Side-chain changes in a minibinder against a Bacteroidota tetratricopeptide repeat protein

The binder covers a largely helical surface of its target, a tetratricopeptide repeat protein from Bacteroidota, where aromatic and methionine side chains lie among acidic and basic ones. It is a 79-residue helical minibinder that meets this surface mainly through its third and fourth helices.

Target sequence: MHTNFLTIMNQDRIQQLLQFVQEEPGEPFNVYALGMEYLAENPAQAQHYFERLLTDHPQYLPTYYHAAQLYVDLGNRPKAAELYDFGLMLAKQQGDQKTFDELNRAYRNFKDDEEEL

Starting binder sequence: SLMEVLEGLPEDAPLEAVRRVAARIRSFFRRRKEEGEKDLTPSDREGIEAYADEIEATRSAARAYRLLKRVIEKFLAGL

Predicted starting complex, target first:
């Protein structure tokens, strides 16, 4: 059995976050935090929570970097491009230059990787 | 160390004290990015920013403390 300490601590955080989502269903941060807990070890479950954010909270800007990167990793490049594009537009609309710069750098890297094919 | 800062912050710390620690964490990671440090992924940096933003947004000191503890445990435990 290869259960590690990070997996055990992660399950405690997940249980607490599931309770918070139930108690405050209109708060996107709790759903976002759940997606973050799953990113490394269970990307299919992370996808579920980021998709929930895209559906229920499309204006929640932190979603877009992670969702786009996740779709890159899953091989769905058209969806990743869509999410980068929308995230950049949203960051500009919200005046969030820092997030815009991070998304723009990631999208440039994404395009460079495509051109190498 | 940032872990020592958390250990010195009581669970009932006022909201502004928790926010000052969160701001120090945010500044620490932004400086490492500017200095070219590669020990955090861009995904981790976005996560740290989202946690710091939520600590600034909440009006609950208890929630802010819980979020601060979480960001330290999730992102700083390996540093």
């Amino acid at each position: 059995m290869h259960t590690n300490f990070l997996t055990i601590m992660n399950q405690d955080r997940i249980q607490q976050l599931l309770q918070f989502v139930q108690e405050e269903p209109g708060e996107p941060f709790n759903v976002y935090a759940l997606g973050m807990e799953y990113l490394a070890e269970n990307p299919a479950q992370a996808q579920h929570y980021f998709e929930r954010l895209l559906t229920d909270h499309p204006q929640y800007l932190p979603t877009y970097y992670h969702a786009a990167q996740l779709y890159v990793d899953l091989g769905n490049r058209p969806k990743a491009a869509e999410l980068y594009d929308f995230g950049l537009m949203l960051a500009k609309q919200q005046g969030d230059q820092k997030t815009f710069d991070e998304l723009n750098r990631a999208y440039r890297n994404f395009k460079d990787d495509e051109e190498e094919l | 160390s940032l872990m020592e800062v958390l250990e010195g912050l009581p669970e009932d710390a006022p909201l502004e004290a928790v926010r000052r620690v969160a701001a120090r964490i945010r500044s620490f990671f932004r400086r490492r990015k500017e200095e070219g440090e590669k020990d955090l992924t861009p995904s981790d940096r976005e996560g740290i920013e989202a946690y710091a933003d939520e600590i600034e947004a909440t009006r609950s000191a208890a929630r802010a403390y819980r979020l601060l503890k979480r960001v330290i445990e999730k992102f700083l435990a390996g540093l």

All structures and effects described here come from comparing computed models of the complex, not from measurement. Each variant is made from, and judged against, the best design so far, called the incumbent. Changes always refer to binder positions.

Variant 1. Y51F removes the hydroxyl from binder Tyr51, a helix 3 residue that rests on target Phe29. The change is predicted to diminish binding sharply, and the starting design remains the incumbent. The variant cannot be placed reliably on the target, so no new contacts can be read. Tyr51 has no modelled hydrogen bond to the target, and the contacts do not explain so large a loss.

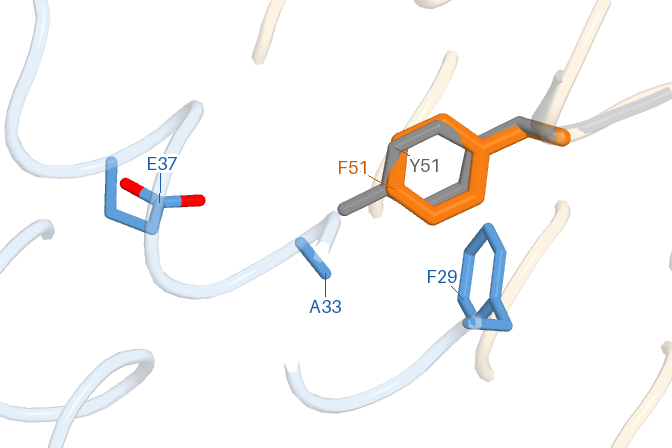
Y51F, laid onto the earlier design's pose near target Phe29, Ala33 and Glu37, with the old side chain in gray, the new one in orange and target residues in blue. Dashes in these pictures mark polar contacts in a single prediction; only those that persist from model to model count as bonds in the text.

Variant 2. R66K exchanges one basic residue for another in helix 4, where binder Arg66 lies against target Phe20. Predicted affinity is essentially unchanged, and the change is not kept. The lysine only grazes target Gln16. Elsewhere, binder Arg63 gains a hydrogen bond to target Asn30 and binder Glu46 loses its packing with target Glu102, so small gains and losses may cancel.

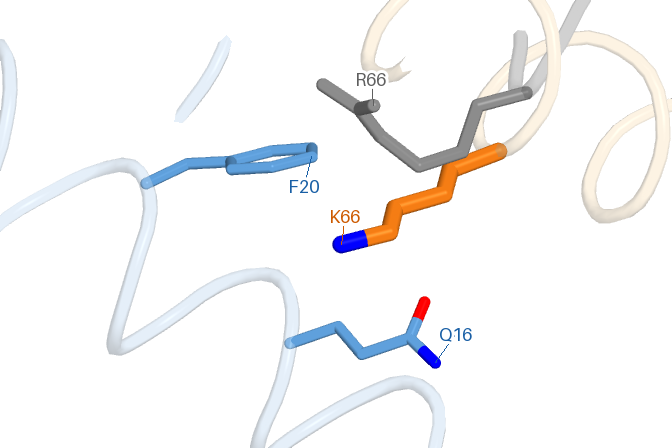
R66K beside target Gln16 and Phe20.

Variant 3. E54Y replaces binder Glu54 in helix 3, which touches target Phe29 and sits near the like charge of target Glu27. The modelled interaction gets much weaker, and the glutamate stays. No dependable binding pose emerges. Although the change removes a possible repulsion, a bulky ring may fit poorly beside target Phe29.

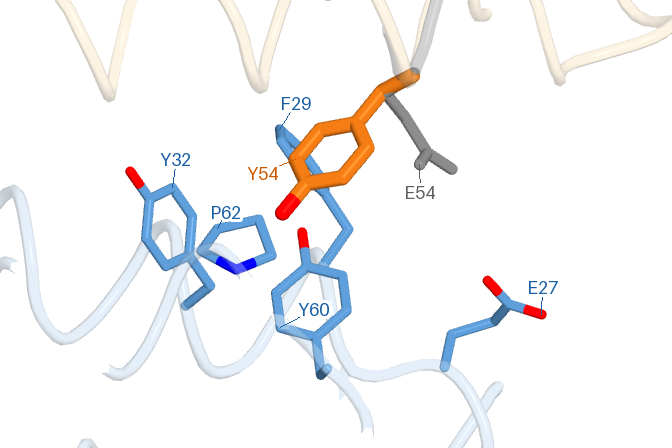
E54Y, laid onto the earlier design's pose, with target Glu27, Phe29, Tyr32, Tyr60 and Pro62.

Variant 4. E49K reverses the charge of binder Glu49, a helix 3 residue in marginal contact with target Lys98. This is expected to enhance affinity greatly, and the variant becomes the incumbent. The new lysine forms a salt bridge with target Asp96 and packs along target Lys98. Pairing with the aspartate probably accounts for the gain, which comes even though binder Lys33 loses its salt bridge to target Glu102.

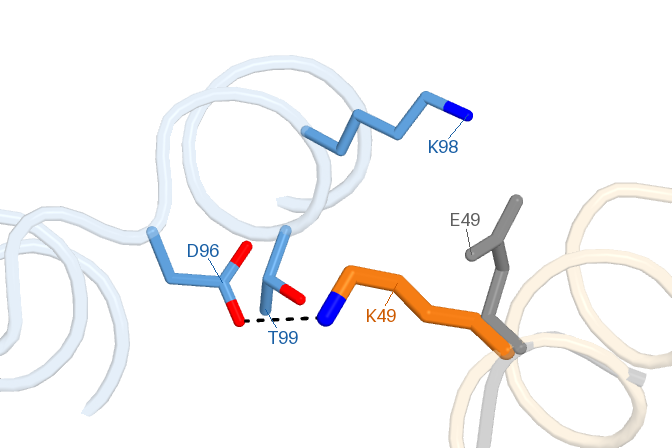
E49K with target Asp96, Lys98 and Thr99.

Variant 5. K74R alters binder Lys74 in helix 4, which packs against target Met36 and Glu37, donating a hydrogen bond to the backbone of the first and forming a salt bridge with the second. The change is expected to reduce affinity and is set aside. The arginine gives up these contacts for a hydrogen bond to target Gln16. Positive charge alone seems insufficient, perhaps because the compact amine of lysine fits where a broad guanidinium group does not.

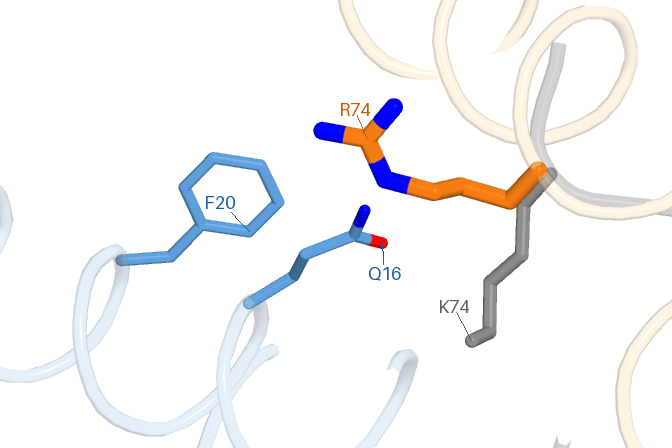
K74R, with the old binder laid onto the new pose, near target Gln16 and Phe20.

Variant 6. E46M+R70N changes both main interface helices. Binder Glu46 lies against target Tyr65 and the similarly charged Glu102, while binder Arg70 contacts target Arg13 and Leu17 and hydrogen-bonds to Gln16. The modelled interaction gets stronger, and both changes are carried forward. The methionine packs against target Tyr65, Thr99 and Glu102, and the asparagine keeps the Arg13 contact and the Gln16 bond. Among other shifts, binder Tyr51 reaches target Ala33 and binder Arg63 bonds to target Asn30. Each change removes a charge from beside a like one, which plausibly helps, but their contributions cannot be separated.

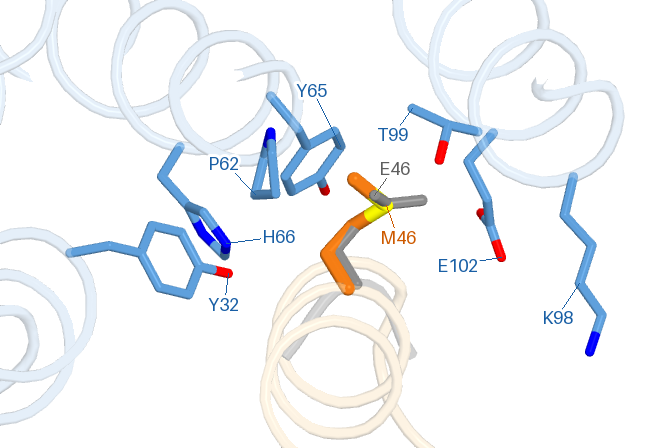
E46M among target residues including Tyr65, Thr99 and Glu102.

Variant 7. A13S+S43K alters binder Ala13, a loop residue with no stable target contact, and binder Ser43 in helix 3, which brushes target Met36, Leu39, Tyr65 and His66. Predicted binding stays about level, and neither change is adopted. The serine at position 13 makes no lasting contact either, while the lysine settles against target Leu39 and His66. This extra packing, with no acidic partner, appears to add little.

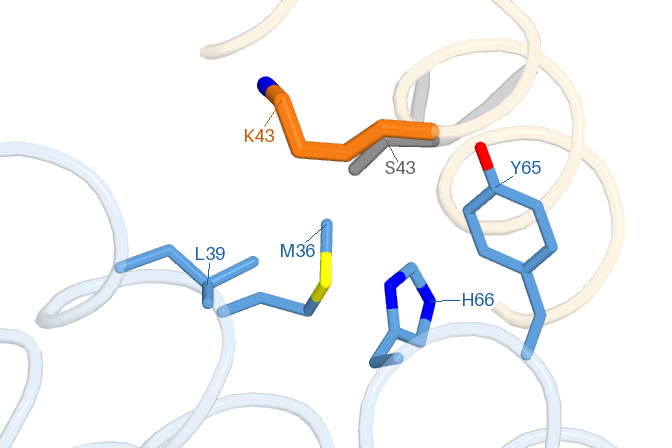
S43K with target Met36, Leu39, Tyr65 and His66.

Variant 8. P42Y+R63S replaces binder Pro42 in helix 3, which sits on target Tyr65, and binder Arg63 in helix 4, which hydrogen-bonds to target Asn30. The pair is predicted to diminish binding, so the incumbent stands. The tyrosine contacts target Tyr65, Arg105 and Ala106 and hydrogen-bonds to the arginine, but the serine has no steady partner, and binder Tyr51 loses touch with target Ala33. The losses may outweigh the added contacts, though neither change can be blamed alone.

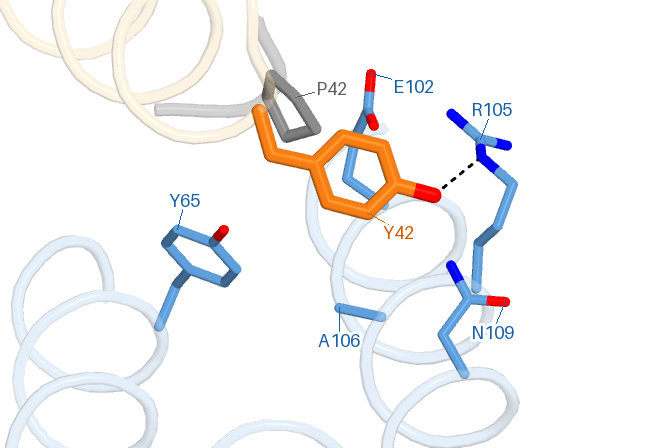
P42Y with target Tyr65, Glu102, Arg105, Ala106 and Asn109.

Variant 9. L67I substitutes an isomer for binder Leu67, which meets target Phe29 from helix 4. The change is predicted to boost binding and joins the incumbent. Isoleucine packs against the same ring, while binder Arg63 trades its bond to target Asn30 for a salt bridge with target Glu27. Branching nearer the backbone may seat the helix a little differently and favor that pairing.

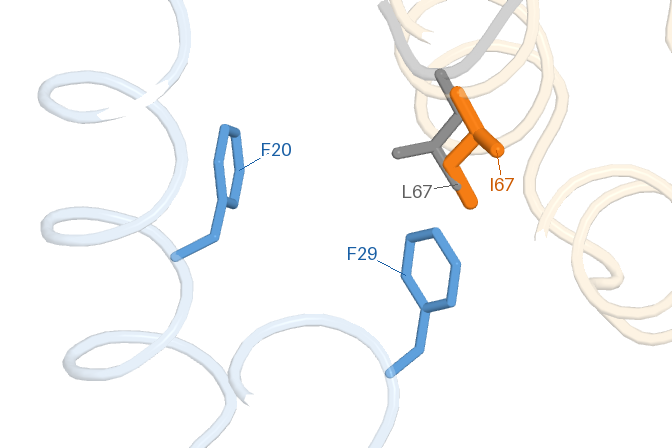
L67I beside target Phe20 and Phe29.

Variant 10. K74Y puts an aromatic residue in place of binder Lys74, which engages target Met36 and Glu37 but also lies near the positive charge of target Arg13. A large reduction in affinity is expected, and lysine is retained. The tyrosine preserves the packing and backbone hydrogen bond with target Met36 but loses Glu37. Both replacements tried here forfeit that salt bridge, which suggests that it is central to the lysine's role.

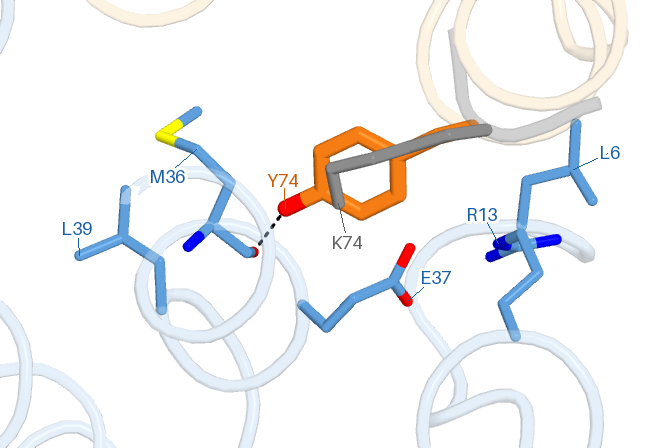
K74Y with target Leu6, Arg13, Met36, Glu37 and Leu39.

Variant 11. M46V+E54V introduces two valines into helix 3. Binder Met46 touches target Tyr65, Thr99 and Glu102, and binder Glu54 lies on target Phe29 near Glu27. The modelled interaction becomes far weaker, and both changes are dropped. The complex has no trustworthy pose from which to read contacts. Valine is short and a relatively poor helix former, so lost reach or a less stable helix could be responsible, at either position or both.

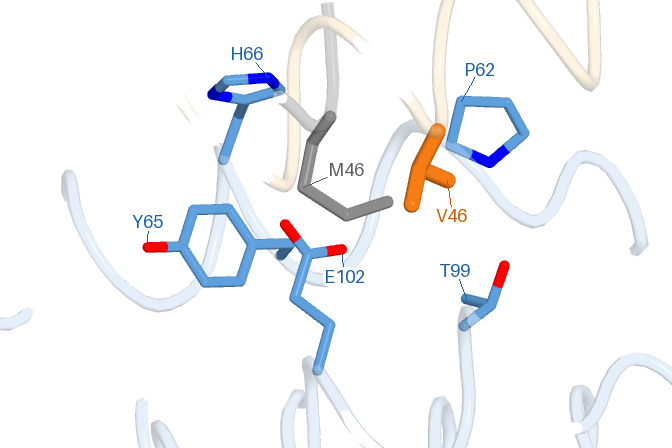
M46V with target Pro62, Tyr65, His66, Thr99 and Glu102.

Variant 12. R20A+K49R changes binder Arg20 in helix 2, which has no persistent target contact, and binder Lys49, which pairs with target Asp96 and leans on Lys98. Expected affinity is much the same, and the incumbent is kept. The alanine does not engage the target, while the new arginine maintains both of the lysine's contacts and adds a hydrogen bond to target Thr99. Either basic side chain seems able to serve the aspartate.

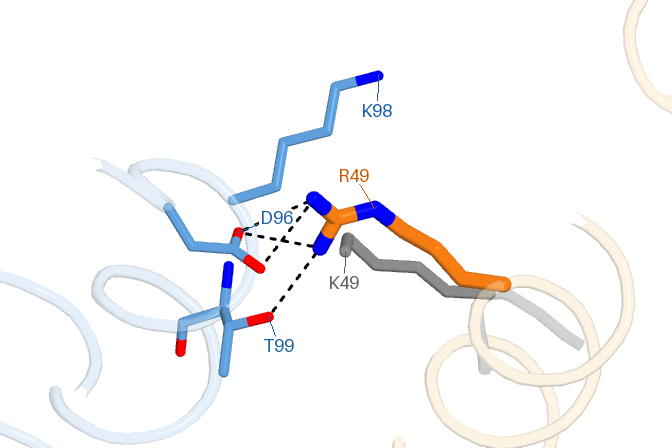
K49R with target Asp96, Lys98 and Thr99.

Variant 13. Y51Q places a polar amide at binder Tyr51, whose ring now lies against target Phe29 and Ala33. Binding is predicted to diminish greatly, and tyrosine stays. The variant adopts no well-defined position on the target. A flexible glutamine probably cannot replace the broad aromatic face presented to this nonpolar patch.

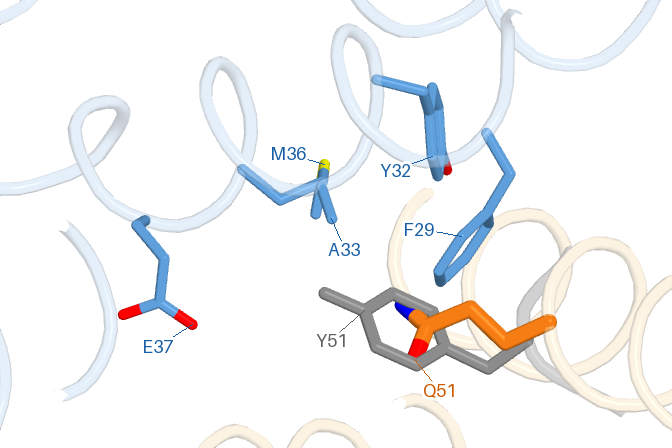
Y51Q with target Phe29, Tyr32, Ala33, Met36 and Glu37.

Variant 14. L2W+F29V alters binder Leu2 in helix 1 and the binder's own Phe29 in helix 2, neither of which has a steady contact with the target. The pair is expected to enhance affinity, and this variant takes over as incumbent. Neither new residue engages the target. Elsewhere, binder Lys33 regains its salt bridge with target Glu102, binder Ser43 hydrogen-bonds to target His66, and binder Pro42 leaves target Tyr65. Repacking within the binder may be the cause, but no direct contact explains the gain, and neither change is tested alone.

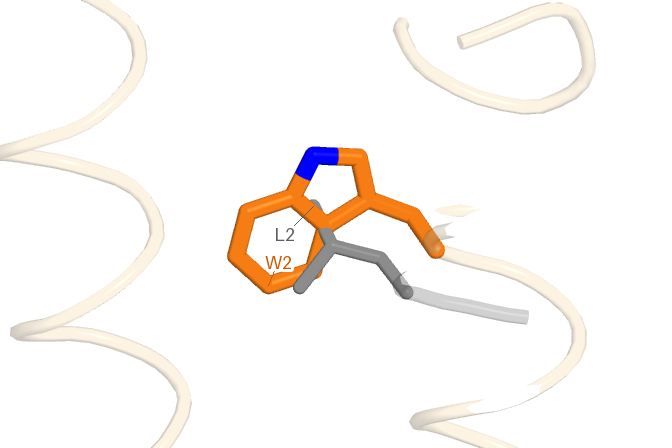
L2W, with no target residue near enough to be drawn.

Variant 15. Y51F is made again, in an incumbent where binder Tyr51 contacts target Phe29, Tyr32 and Ala33. The modelled interaction is about as strong as before, and the change is not taken up. Phenylalanine holds on to target Phe29 and Ala33, suggesting that the ring suffices in this background. The contrast with variant 1 may mean that an interface with better support elsewhere tolerates a change that the starting design does not.

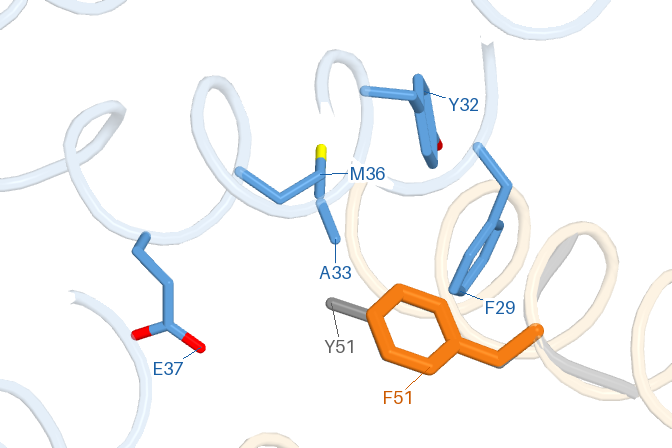
Y51F with target Phe29, Tyr32, Ala33, Met36 and Glu37.

Variant 16. E73R reverses the charge of binder Glu73 in helix 4, which touches target Met9 and forms a salt bridge with target Arg13. Predicted binding scarcely moves, leaving the incumbent in place. The arginine makes only glancing contact with those two residues, so this salt bridge appears to contribute little.

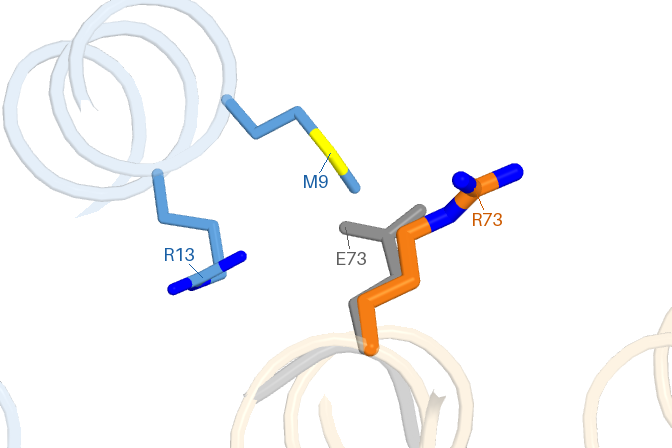
E73R beside target Met9 and Arg13.

The best design overall is variant 14, which carries L2W+F29V+E46M+E49K+L67I+R70N. Its interface is modelled with confidence, and it is predicted to bind far more strongly than the starting design.

Final binder sequence: SWMEVLEGLPEDAPLEAVRRVAARIRSFVRRRKEEGEKDLTPSDRMGIKAYADEIEATRSAARAYRILKNVIEKFLAGL

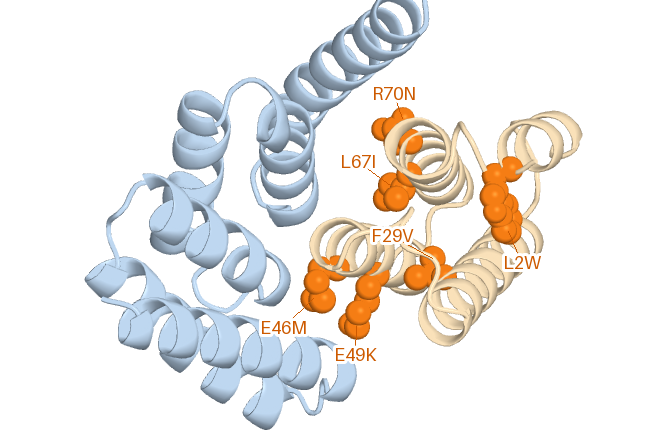
The whole final complex, with the target in pale blue, the binder in pale orange and side chains that differ from the start as orange spheres.

On this target, the predictions favor nonpolar packing around target Phe29, supported by well-placed positive charges. Binder position 51 calls for an aromatic ring against target Phe29, Tyr32 and Ala33, with tyrosine the safer choice because tolerance of phenylalanine depends on the background. Isoleucine is preferred to leucine at binder position 67. Position 49 favors lysine or arginine opposite target Asp96, whereas position 74 favors lysine in particular, reaching target Glu37 and the Met36 backbone. Binder Ala50, on target Tyr32 and Pro62, and binder Phe75, on target Met36, extend the packing but are not varied.

Other preferences rest on paired changes and are less certain. These are methionine at binder position 46 together with asparagine at 70, tryptophan at 2 together with valine at 29, and retention of binder Arg63, which ends up paired with target Glu24 and Glu27. The predictions argue against glutamate at binder position 49, glutamine at 51, arginine or tyrosine at 74, and tyrosine at 54, as well as the combinations M46V+E54V and P42Y+R63S. They favor leaving binder Glu54 in place despite its acidic neighbor on the target, while binder positions 43, 66 and 73 accept the changes tried with little computed effect.